Fitting a nanobody to a TubC docking domain

A helical surface that mixes oily side chains with polar and charged ones poses a double problem. A binder has to cover the nonpolar patches closely while offering a partner to each polar group it takes out of water. Here that surface belonged to a TubC N-terminal docking domain-containing protein from Pseudomonas, and the binder was a nanobody. Nothing below was measured: every structure and every effect on binding is a prediction.

Target sequence: MTTTEVLNMAVGDGVVLKLDGINLIWSADHQPPNELLSELKAHKPAIVQALRRQWLVGVAALLECEPAYLLEQEFIDHHDLDEQCGISPHYAARLIRSHPKWPHL

Starting nanobody: QVQLVESGGGLVQAGGSLRLSCAASGNIPGIGVVGWYRQTPGSQRELVATIFGLLSAYAGNTNYVDSVKGRFTISGDNAKNTVYLQMSSLKPEDTAVYYCNLVLIDVESPEEYNYWGQGTQVTVSS

Computed backbone of the complex, before any changes:
Amino acid sequence: MTTTEVLNMAVGDGVVLKLDGINLIWSADHQPPNELLSELKAHKPAIVQALRRQWLVGVAALLECEPAYLLEQEFIDHHDLDEQCGISPHYAARLIRSHPKWPHL
Amino acid sequence: QVQLVESGGGLVQAGGSLRLSCAASGNIPGIGVVGWYRQTPGSQRELVATIFGLLSAYAGNTNYVDSVKGRFTISGDNAKNTVYLQMSSLKPEDTAVYYCNLVLIDVESPEEYNYWGQGTQVTVSS
Repeated sequence: MTTTEVLNMAVGDGVVLKLDGINLIWSADHQPPNELLSELKAHKPAIVQALRRQWLVGVAALLECEPAYLLEQEFIDHHDLDEQCGISPHYAARLIRSHPKWPHL
Repeated sequence: QVQLVESGGGLVQAGGSLRLSCAASGNIPGIGVVGWYRQTPGSQRELVATIFGLLSAYAGNTNYVDSVKGRFTISGDNAKNTVYLQMSSLKPEDTAVYYCNLVLIDVESPEEYNYWGQGTQVTVSS
């Protein structure tokens, strides 16, 4: 299966994914099929990157900028992307907007 | 290719309510970010609210700009590929064209794709 197909299967099964450090954690109201859990494990690196990109896109949307800008200006680095589980997009955007280097328009 | 269609705009008196809908014509992968934006003539489009796709730790996570907190609620119905903006306690300053935005994360490439709807007019009279 492609990573896209695995993620669509997870959505259809009501599975929620999150990062806990480098670990991919799932939750659902029921036990997911073993096939789905096996595919999530097989596609873990791509899924982890997709979750990091989603978080970054969400922060960038709140700041009304491009995601690449946050990386290029070093408001967010790779360690920040790895440690997402403790910082909501809303909170991250507020911290960045308060940073002395943040351009105010 | 995804197409977004907004609906539910109209004329309403101050203090009234409207529900905007943003329906996607294509299958939305669970990894995406949907936003509602608004624009008045002569101004740049401004963010109103965001909601995350249903897959992440931030699934169903919503964020609002301060001017609408407590009055507007963004929500999603994944089975219908639709995102809603429930607007309550409307004020004349909420008058704008409201746009739906989807940022689609392509998990098969490094690309993100932006899709915009056509907009729906909301007019709040005093």

Numbering runs sequentially along each chain, not by an antibody scheme. Replacements were always in the nanobody, mostly in its binding loops, CDR1, CDR2 and CDR3. Each mutant was made from, and compared with, the working design, meaning the best one so far.

The first mutant, with Ile31Leu in CDR1 and Phe52Leu and Leu55Val in CDR2, was predicted to be a far weaker binder. Ile31 had rested against target Ala50, Leu51 and Gln54, and Phe52 against Gln54, Trp55, Gly58 and Pro89, while Leu55 only grazed Val11. The mutant could not be placed reliably. Losing the broad aromatic ring was a plausible cause, though not an isolated one.

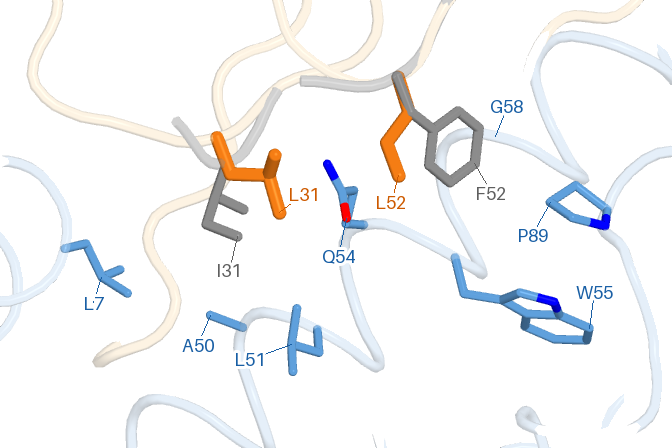
Phe52Leu and Ile31Leu laid onto the earlier pose near target Leu51, Gln54 and Trp55, with old side chains gray, new ones orange and target residues blue. Dashes in these pictures mark polar contacts in a single prediction; the text follows the consensus of the predictions, so the two can differ.

With Asn27Ser, Tyr58Trp and Ile105Leu, computed binding strength seemed level with the working design. Positions 27 in CDR1 and 58 in CDR2 made no lasting contact before or after. In CDR3, Leu105 kept isoleucine's contacts with target Arg53 and Gln54 and also reached Val57. CDR2 gained contacts with Leu7, Val11 and Gln54 but lost a backbone hydrogen bond to Leu17, perhaps an even trade.

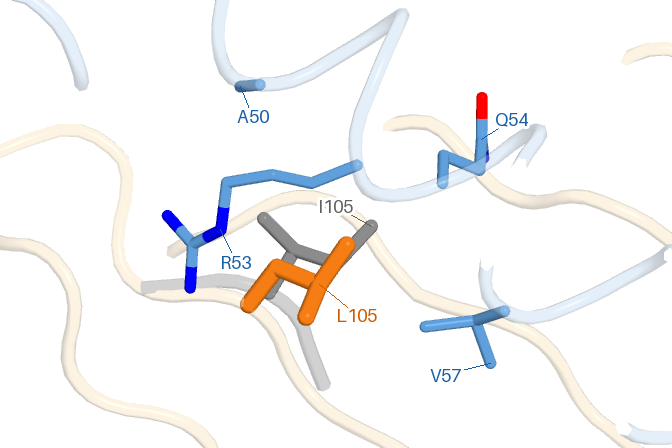
Ile105Leu beside target Arg53, Gln54 and Val57.

For Phe52Asn with Ile105Trp, the predicted verdict was much worsened binding. No dependable arrangement emerged. Asparagine put a small polar group where a ring had covered target Trp55 and Pro89, and tryptophan brought much more bulk beside Arg53 and Gln54. Either could have been responsible.

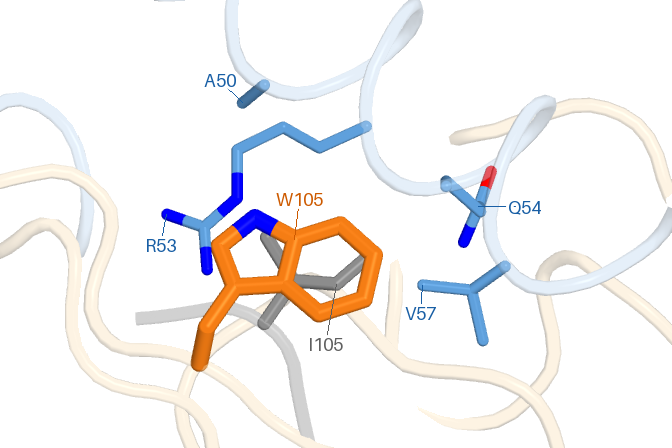
Ile105Trp beside target Ala50, Arg53, Gln54 and Val57.

The CDR3 mutant Asp106Val, Glu108Ser and Glu112Asp probably bound far worse, as modelled. Asp112 preserved the salt bridge to target Arg53, but Val106 and the nanobody's Ser109 lost their backbone hydrogen bonds to it. Ser108 gave up glutamate's bonds to Thr3 and Thr4. Those threonines begin a helix, where exposed backbone NH groups suit a carboxylate, so the loop appeared to have loosened at both anchors.

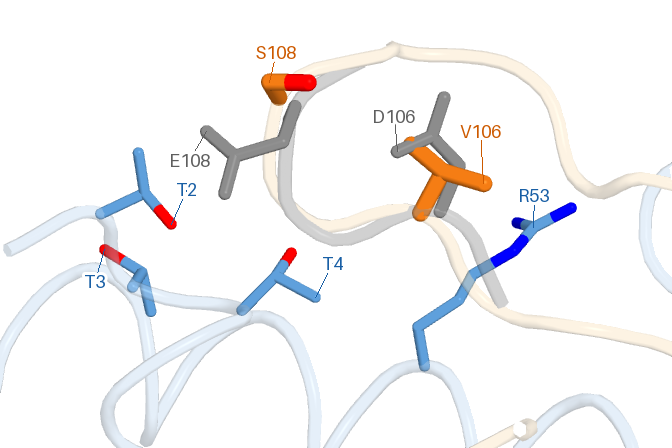
Glu108Ser and Asp106Val near target Thr3, Thr4 and Arg53.

Next came Phe52Arg, Ile105Val and Asp106Ser, and predicted affinity was sharply lowered. The model found no trustworthy placement, so new contacts could not be read. Arginine brought a charge to the largely nonpolar patch around target Trp55 and Pro89, which could have been costly, although the CDR3 replacements beside Arg53 may have contributed.

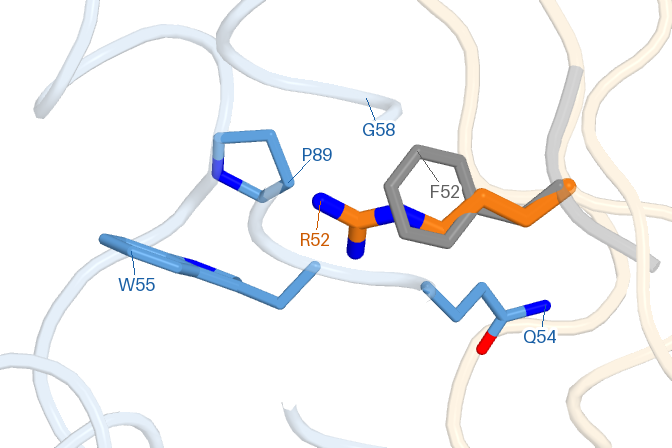
Phe52Arg laid onto the earlier pose, with target Gln54, Trp55, Gly58 and Pro89.

Phe52Tyr, Leu55Ile and Asp106Asn together made a weaker predicted binder. Tyr52 still touched target Gln54 and Pro89 but no longer Trp55 or Gly58. Ile55 reached Leu7, and Asn106 kept the backbone bond to Arg53. The reduced ring contact might have mattered, as might removing a negative charge near that arginine.

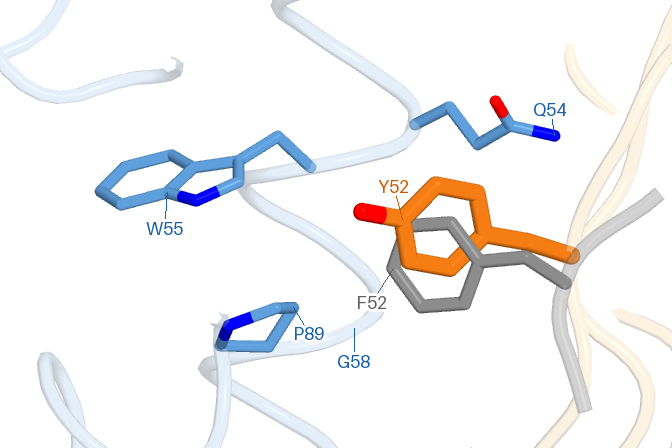
Phe52Tyr among target Gln54, Trp55, Gly58 and Pro89.

For Ile28Leu in CDR1, Ser56Ala in CDR2 and Glu108Asp, modelled binding strength appeared unchanged. Leu28 and Ala56 only brushed the target, and the nanobody's Ala57 lost its backbone bond to Leu17. Asp108, though shorter than glutamate, retained the hydrogen bonds to target Thr3 and Thr4, suggesting that the carboxylate mattered more than its reach.

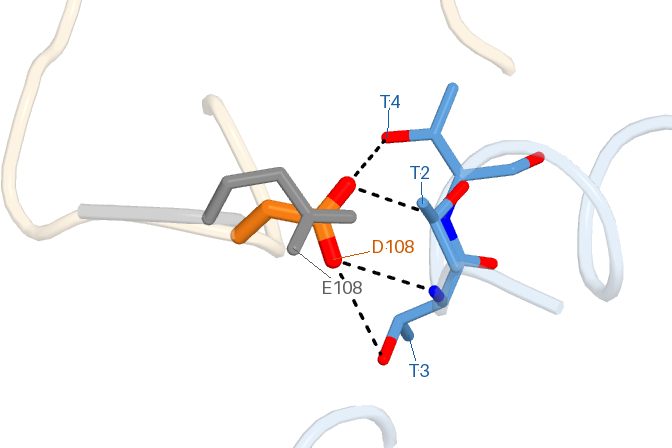
Glu108Asp beside target Thr2, Thr3 and Thr4.

The computed verdict on Ile105Val with Ser109Phe was greatly worsened binding. Val105 retained its contacts and added target Ala50. Phe109, however, lost serine's backbone bond to Arg53 and found no other partner, while the neighbouring Glu108 let go of the Thr3 and Thr4 backbone. The large ring may have distorted this stretch of CDR3.

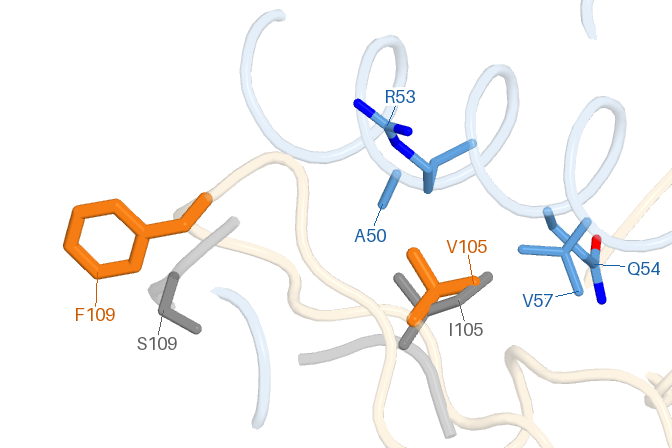
Ile105Val and Ser109Phe near target Ala50, Arg53 and Gln54.

The mutant carrying Ile28Leu, Gly53Ser and Ala57Asn probably bound better, by prediction. Leu28 had no lasting contact, and Ser53 in CDR2 grazed target Gln54 much as glycine had. Asn57 exchanged the backbone bond to Leu17 for a light touch on Val16. Elsewhere, framework Asn63 gained contact with Pro89, and Glu108 settled against Thr3. The replaced residues' own contacts did not explain the gain, which may have reflected a small shift in seating. All three replacements were carried forward in the new working design.

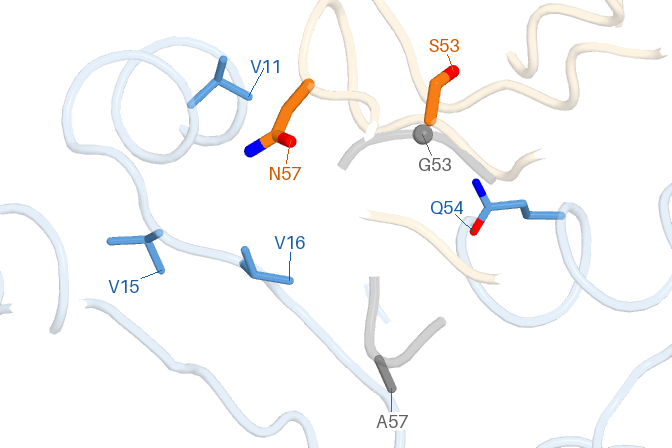
Ala57Asn and Gly53Ser near target Val11, Val16 and Gln54, with the old binder laid onto the new pose.

With Pro29Ala, Val107Ile and Glu111Leu, expected affinity was neither raised nor lowered. Position 29 in CDR1 stayed clear of the target. In CDR3, Ile107 kept valine's contacts with target Thr3, Leu7 and Ala50 but not Thr4. Leu111 still bonded to Arg53 through its backbone, which may be why the glutamate side chain could be spared.

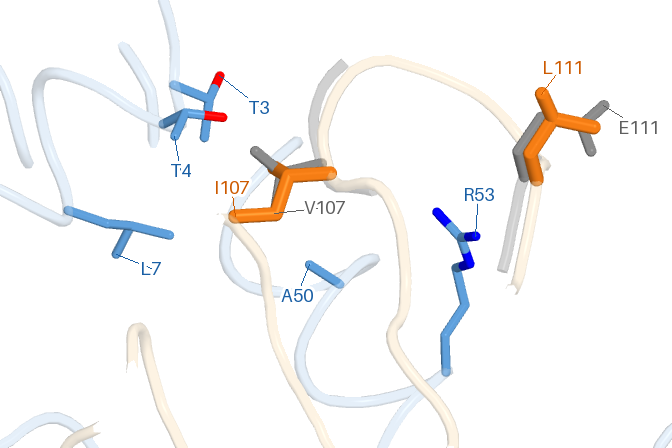
Val107Ile and Glu111Leu near target Thr3, Leu7, Ala50 and Arg53.

Ile31Gly with Leu55Lys gave a much weaker binder in the prediction, and its position on the target was uncertain. In the working design, Ile31 lay against target Leu7, Ala50, Leu51 and Gln54, and Leu55 against Val11. Glycine removed one hydrophobic side chain and lysine put a charge in place of the other, both presumably unwelcome on this oily surface.

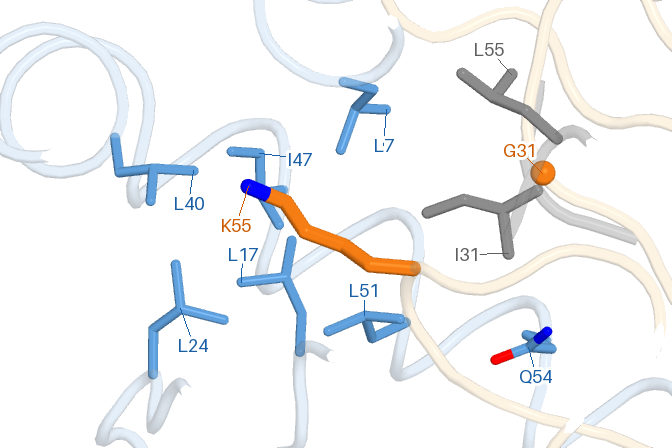
Ile31Gly and Leu55Lys laid onto the earlier pose, near target Leu7, Leu17 and Leu51.

For Val33Ile in CDR1 with Ser53Pro, predicted binding strength looked far lower. Ile33 kept target Val57 but exchanged Gln54 for Gly58, while Pro53 still only skimmed Gln54. CDR2 made new backbone-directed bonds to Leu19 and Ile87, yet the nanobody's Phe52 left Trp55, and Asn63 left Pro89 and His90. Added bulk or proline's rigid backbone may have shifted the fit.

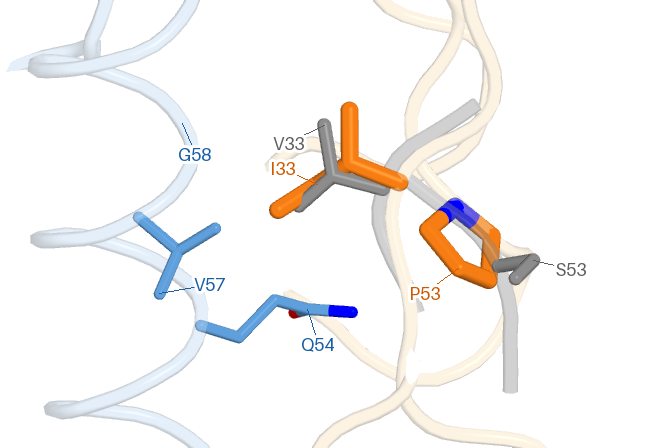
Val33Ile and Ser53Pro near target Gln54, Val57 and Gly58.

On Phe52Tyr with Leu54Ile, both in CDR2, the modelled verdict was steady binding. Tyr52 touched target Gln54, Gly58 and Pro89, though not Trp55, and Ile54 moved from Val11 to Leu7. Tyrosine could therefore be accommodated in this setting, and the earlier tyrosine mutant's decline could not be blamed on it alone.

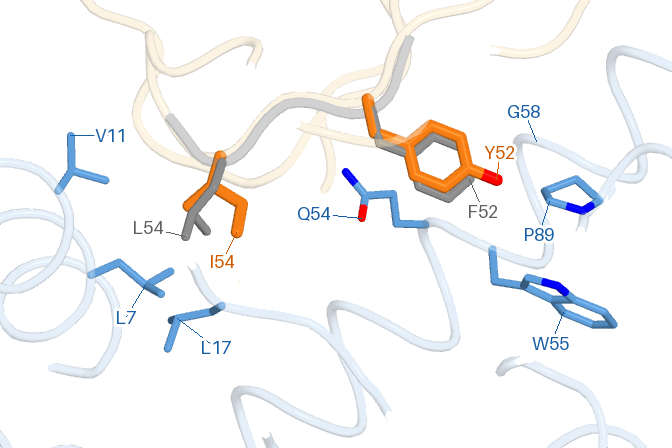
Phe52Tyr and Leu54Ile near target Leu7, Val11, Trp55 and Pro89.

The Phe52Arg and Leu54Ile mutant was predicted to bind far worse, with no credible docking arrangement. It differed from the preceding mutant only at position 52, which isolated arginine against tyrosine. The surface around target Trp55, Gly58 and Pro89 apparently suited a flat ring much better than a flexible, charged chain.

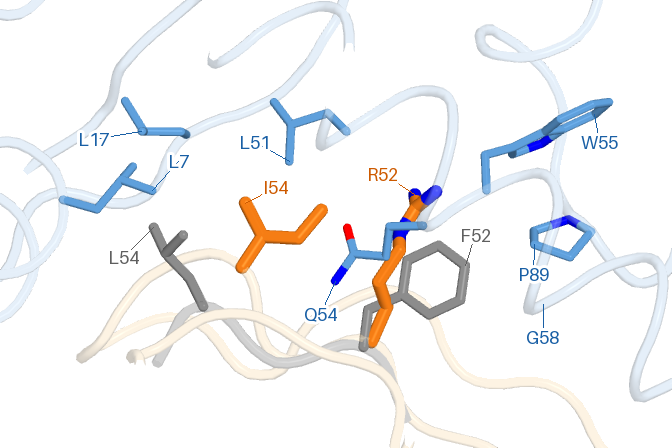
Phe52Arg and Leu54Ile laid onto the earlier pose, near target Leu7, Trp55 and Pro89.

Thr50Tyr, Leu55Trp and Ile105Val left computed affinity about where it was. Threonine at CDR2 position 50 had only brushed target Ala61, whereas tyrosine lay against Gly58, Ala61 and Leu62 and bonded to the Gly58 backbone. Trp55 of the nanobody kept the Val11 contact, and Val105 kept all of isoleucine's partners. Small losses elsewhere may have offset the extra contact. Valine's tolerance here also pointed to Ser109Phe as the likelier cause of that earlier pair's decline.

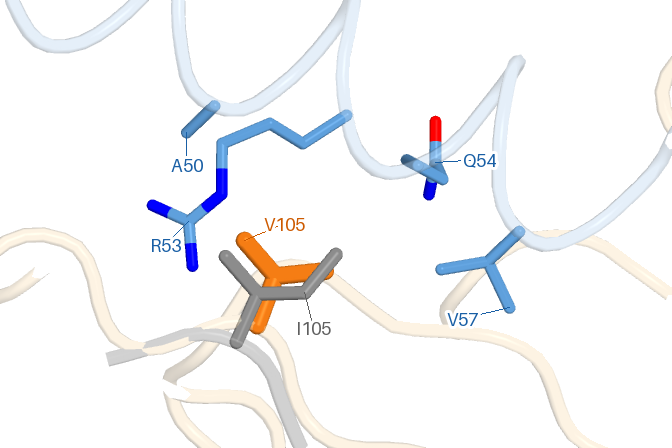
Ile105Val beside target Ala50, Arg53 and Gln54.

Ser53Leu, Leu55Tyr and Asp106Arg produced a far weaker predicted binder. Leu53 gained a backbone bond to target Gln54, Tyr55 spread across Leu7, Val11, Leu17 and Leu51, and Arg106 kept the backbone bond to Arg53. These contacts did not explain the decline. Repulsion between the new arginine and target Arg53 was one possibility.

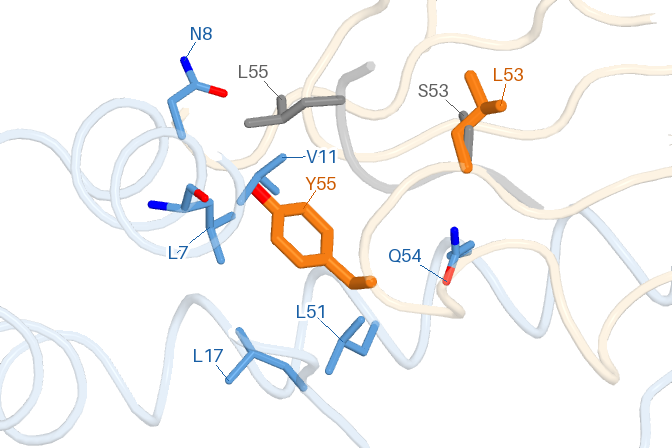
Leu55Tyr and Ser53Leu near target Leu7, Val11, Leu51 and Gln54, with the old binder laid onto the new pose.

With Ile31Leu and Asp106Ser, modelled binding strength seemed lower. Leu31 held target Ala50 and Leu51 but lost Leu7 and Gln54. Ser106 retained its backbone bond to Arg53, although the nanobody's Pro110 lost its own, and Glu108 eased away from Thr3. Aspartate may have helped through its charge or by shaping CDR3.

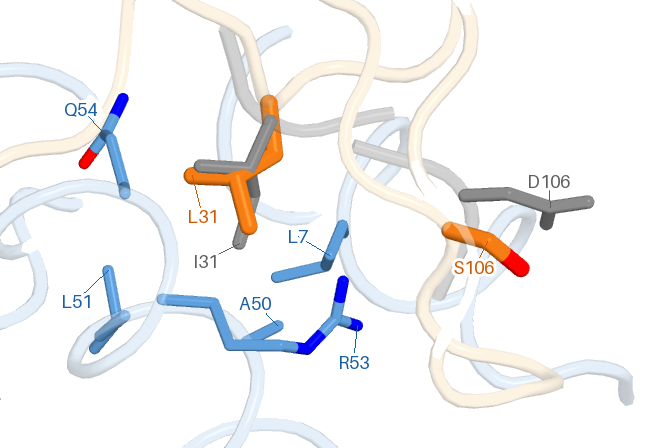
Ile31Leu and Asp106Ser near target Leu7, Leu51, Arg53 and Gln54.

For Ile31Leu with Leu54Ile, the predicted verdict was improved binding. Leu31 lay against target Ala50, Leu51 and Gln54, giving up Leu7, while Ile54 added Leu7 to its contact with Val11. Moving the branch points of these side chains may have let them share the hydrophobic patch more snugly. Neither had been tried alone, and both were carried forward.

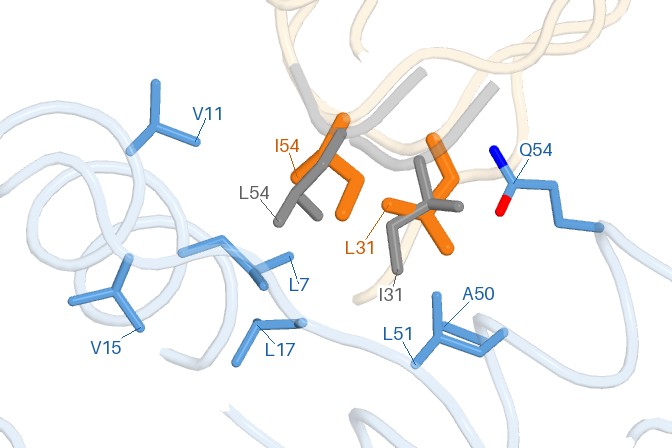
Ile31Leu and Leu54Ile near target Leu7, Val11, Leu51 and Gln54.

That mutant was the best overall, predicted to bind far better than the starting nanobody and with a confidently modelled interface. It carried Ile28Leu, Ile31Leu, Gly53Ser, Leu54Ile and Ala57Asn.

Final nanobody: QVQLVESGGGLVQAGGSLRLSCAASGNLPGLGVVGWYRQTPGSQRELVATIFSILSNYAGNTNYVDSVKGRFTISGDNAKNTVYLQMSSLKPEDTAVYYCNLVLIDVESPEEYNYWGQGTQVTVSS

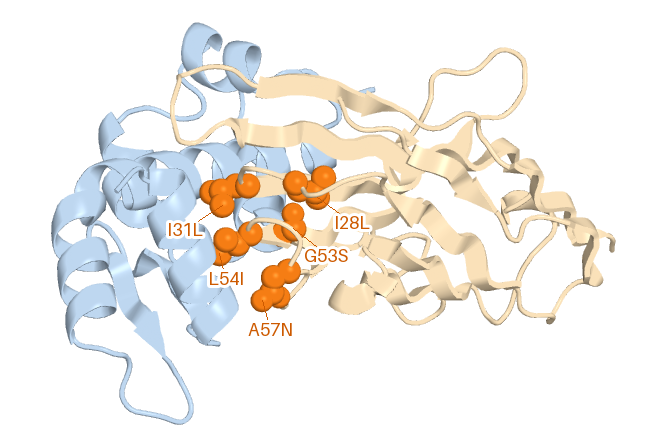
The final complex, with the target pale blue, the nanobody pale orange and side chains that differ from the start as orange spheres.

Taken together, the predictions favored an aromatic ring at nanobody position 52, over target Trp55, Gly58 and Pro89, with phenylalanine the safest choice. They favored branched hydrophobic residues at 31 and 54 for the patch around target Leu7, Val11 and Leu51, with an uncharged, nonpolar neighbour at 55. Moderate aliphatic side chains suited 105 and 107, and valine suited 33, where the adjacent Gly32 backbone bonded to target Gln54.

On the polar side, they favored a carboxylate at 108 for the helix beginning at target Thr3 and Thr4, and a CDR3 that surrounded Arg53 with backbone hydrogen bonds and a salt bridge from Glu112. Asp106 and Ser109 were best left alone: every mutant that replaced either was predicted to bind worse, though always alongside other changes. Arginine at 52 was the clearest thing to avoid. Leucine or asparagine there, glycine at 31, lysine at 55, and proline or leucine at 53 appeared only in unfavorable combinations. Extra contacts alone did not ensure better predicted binding, and the gains came from modest replacements that left the aromatic and polar anchors in place.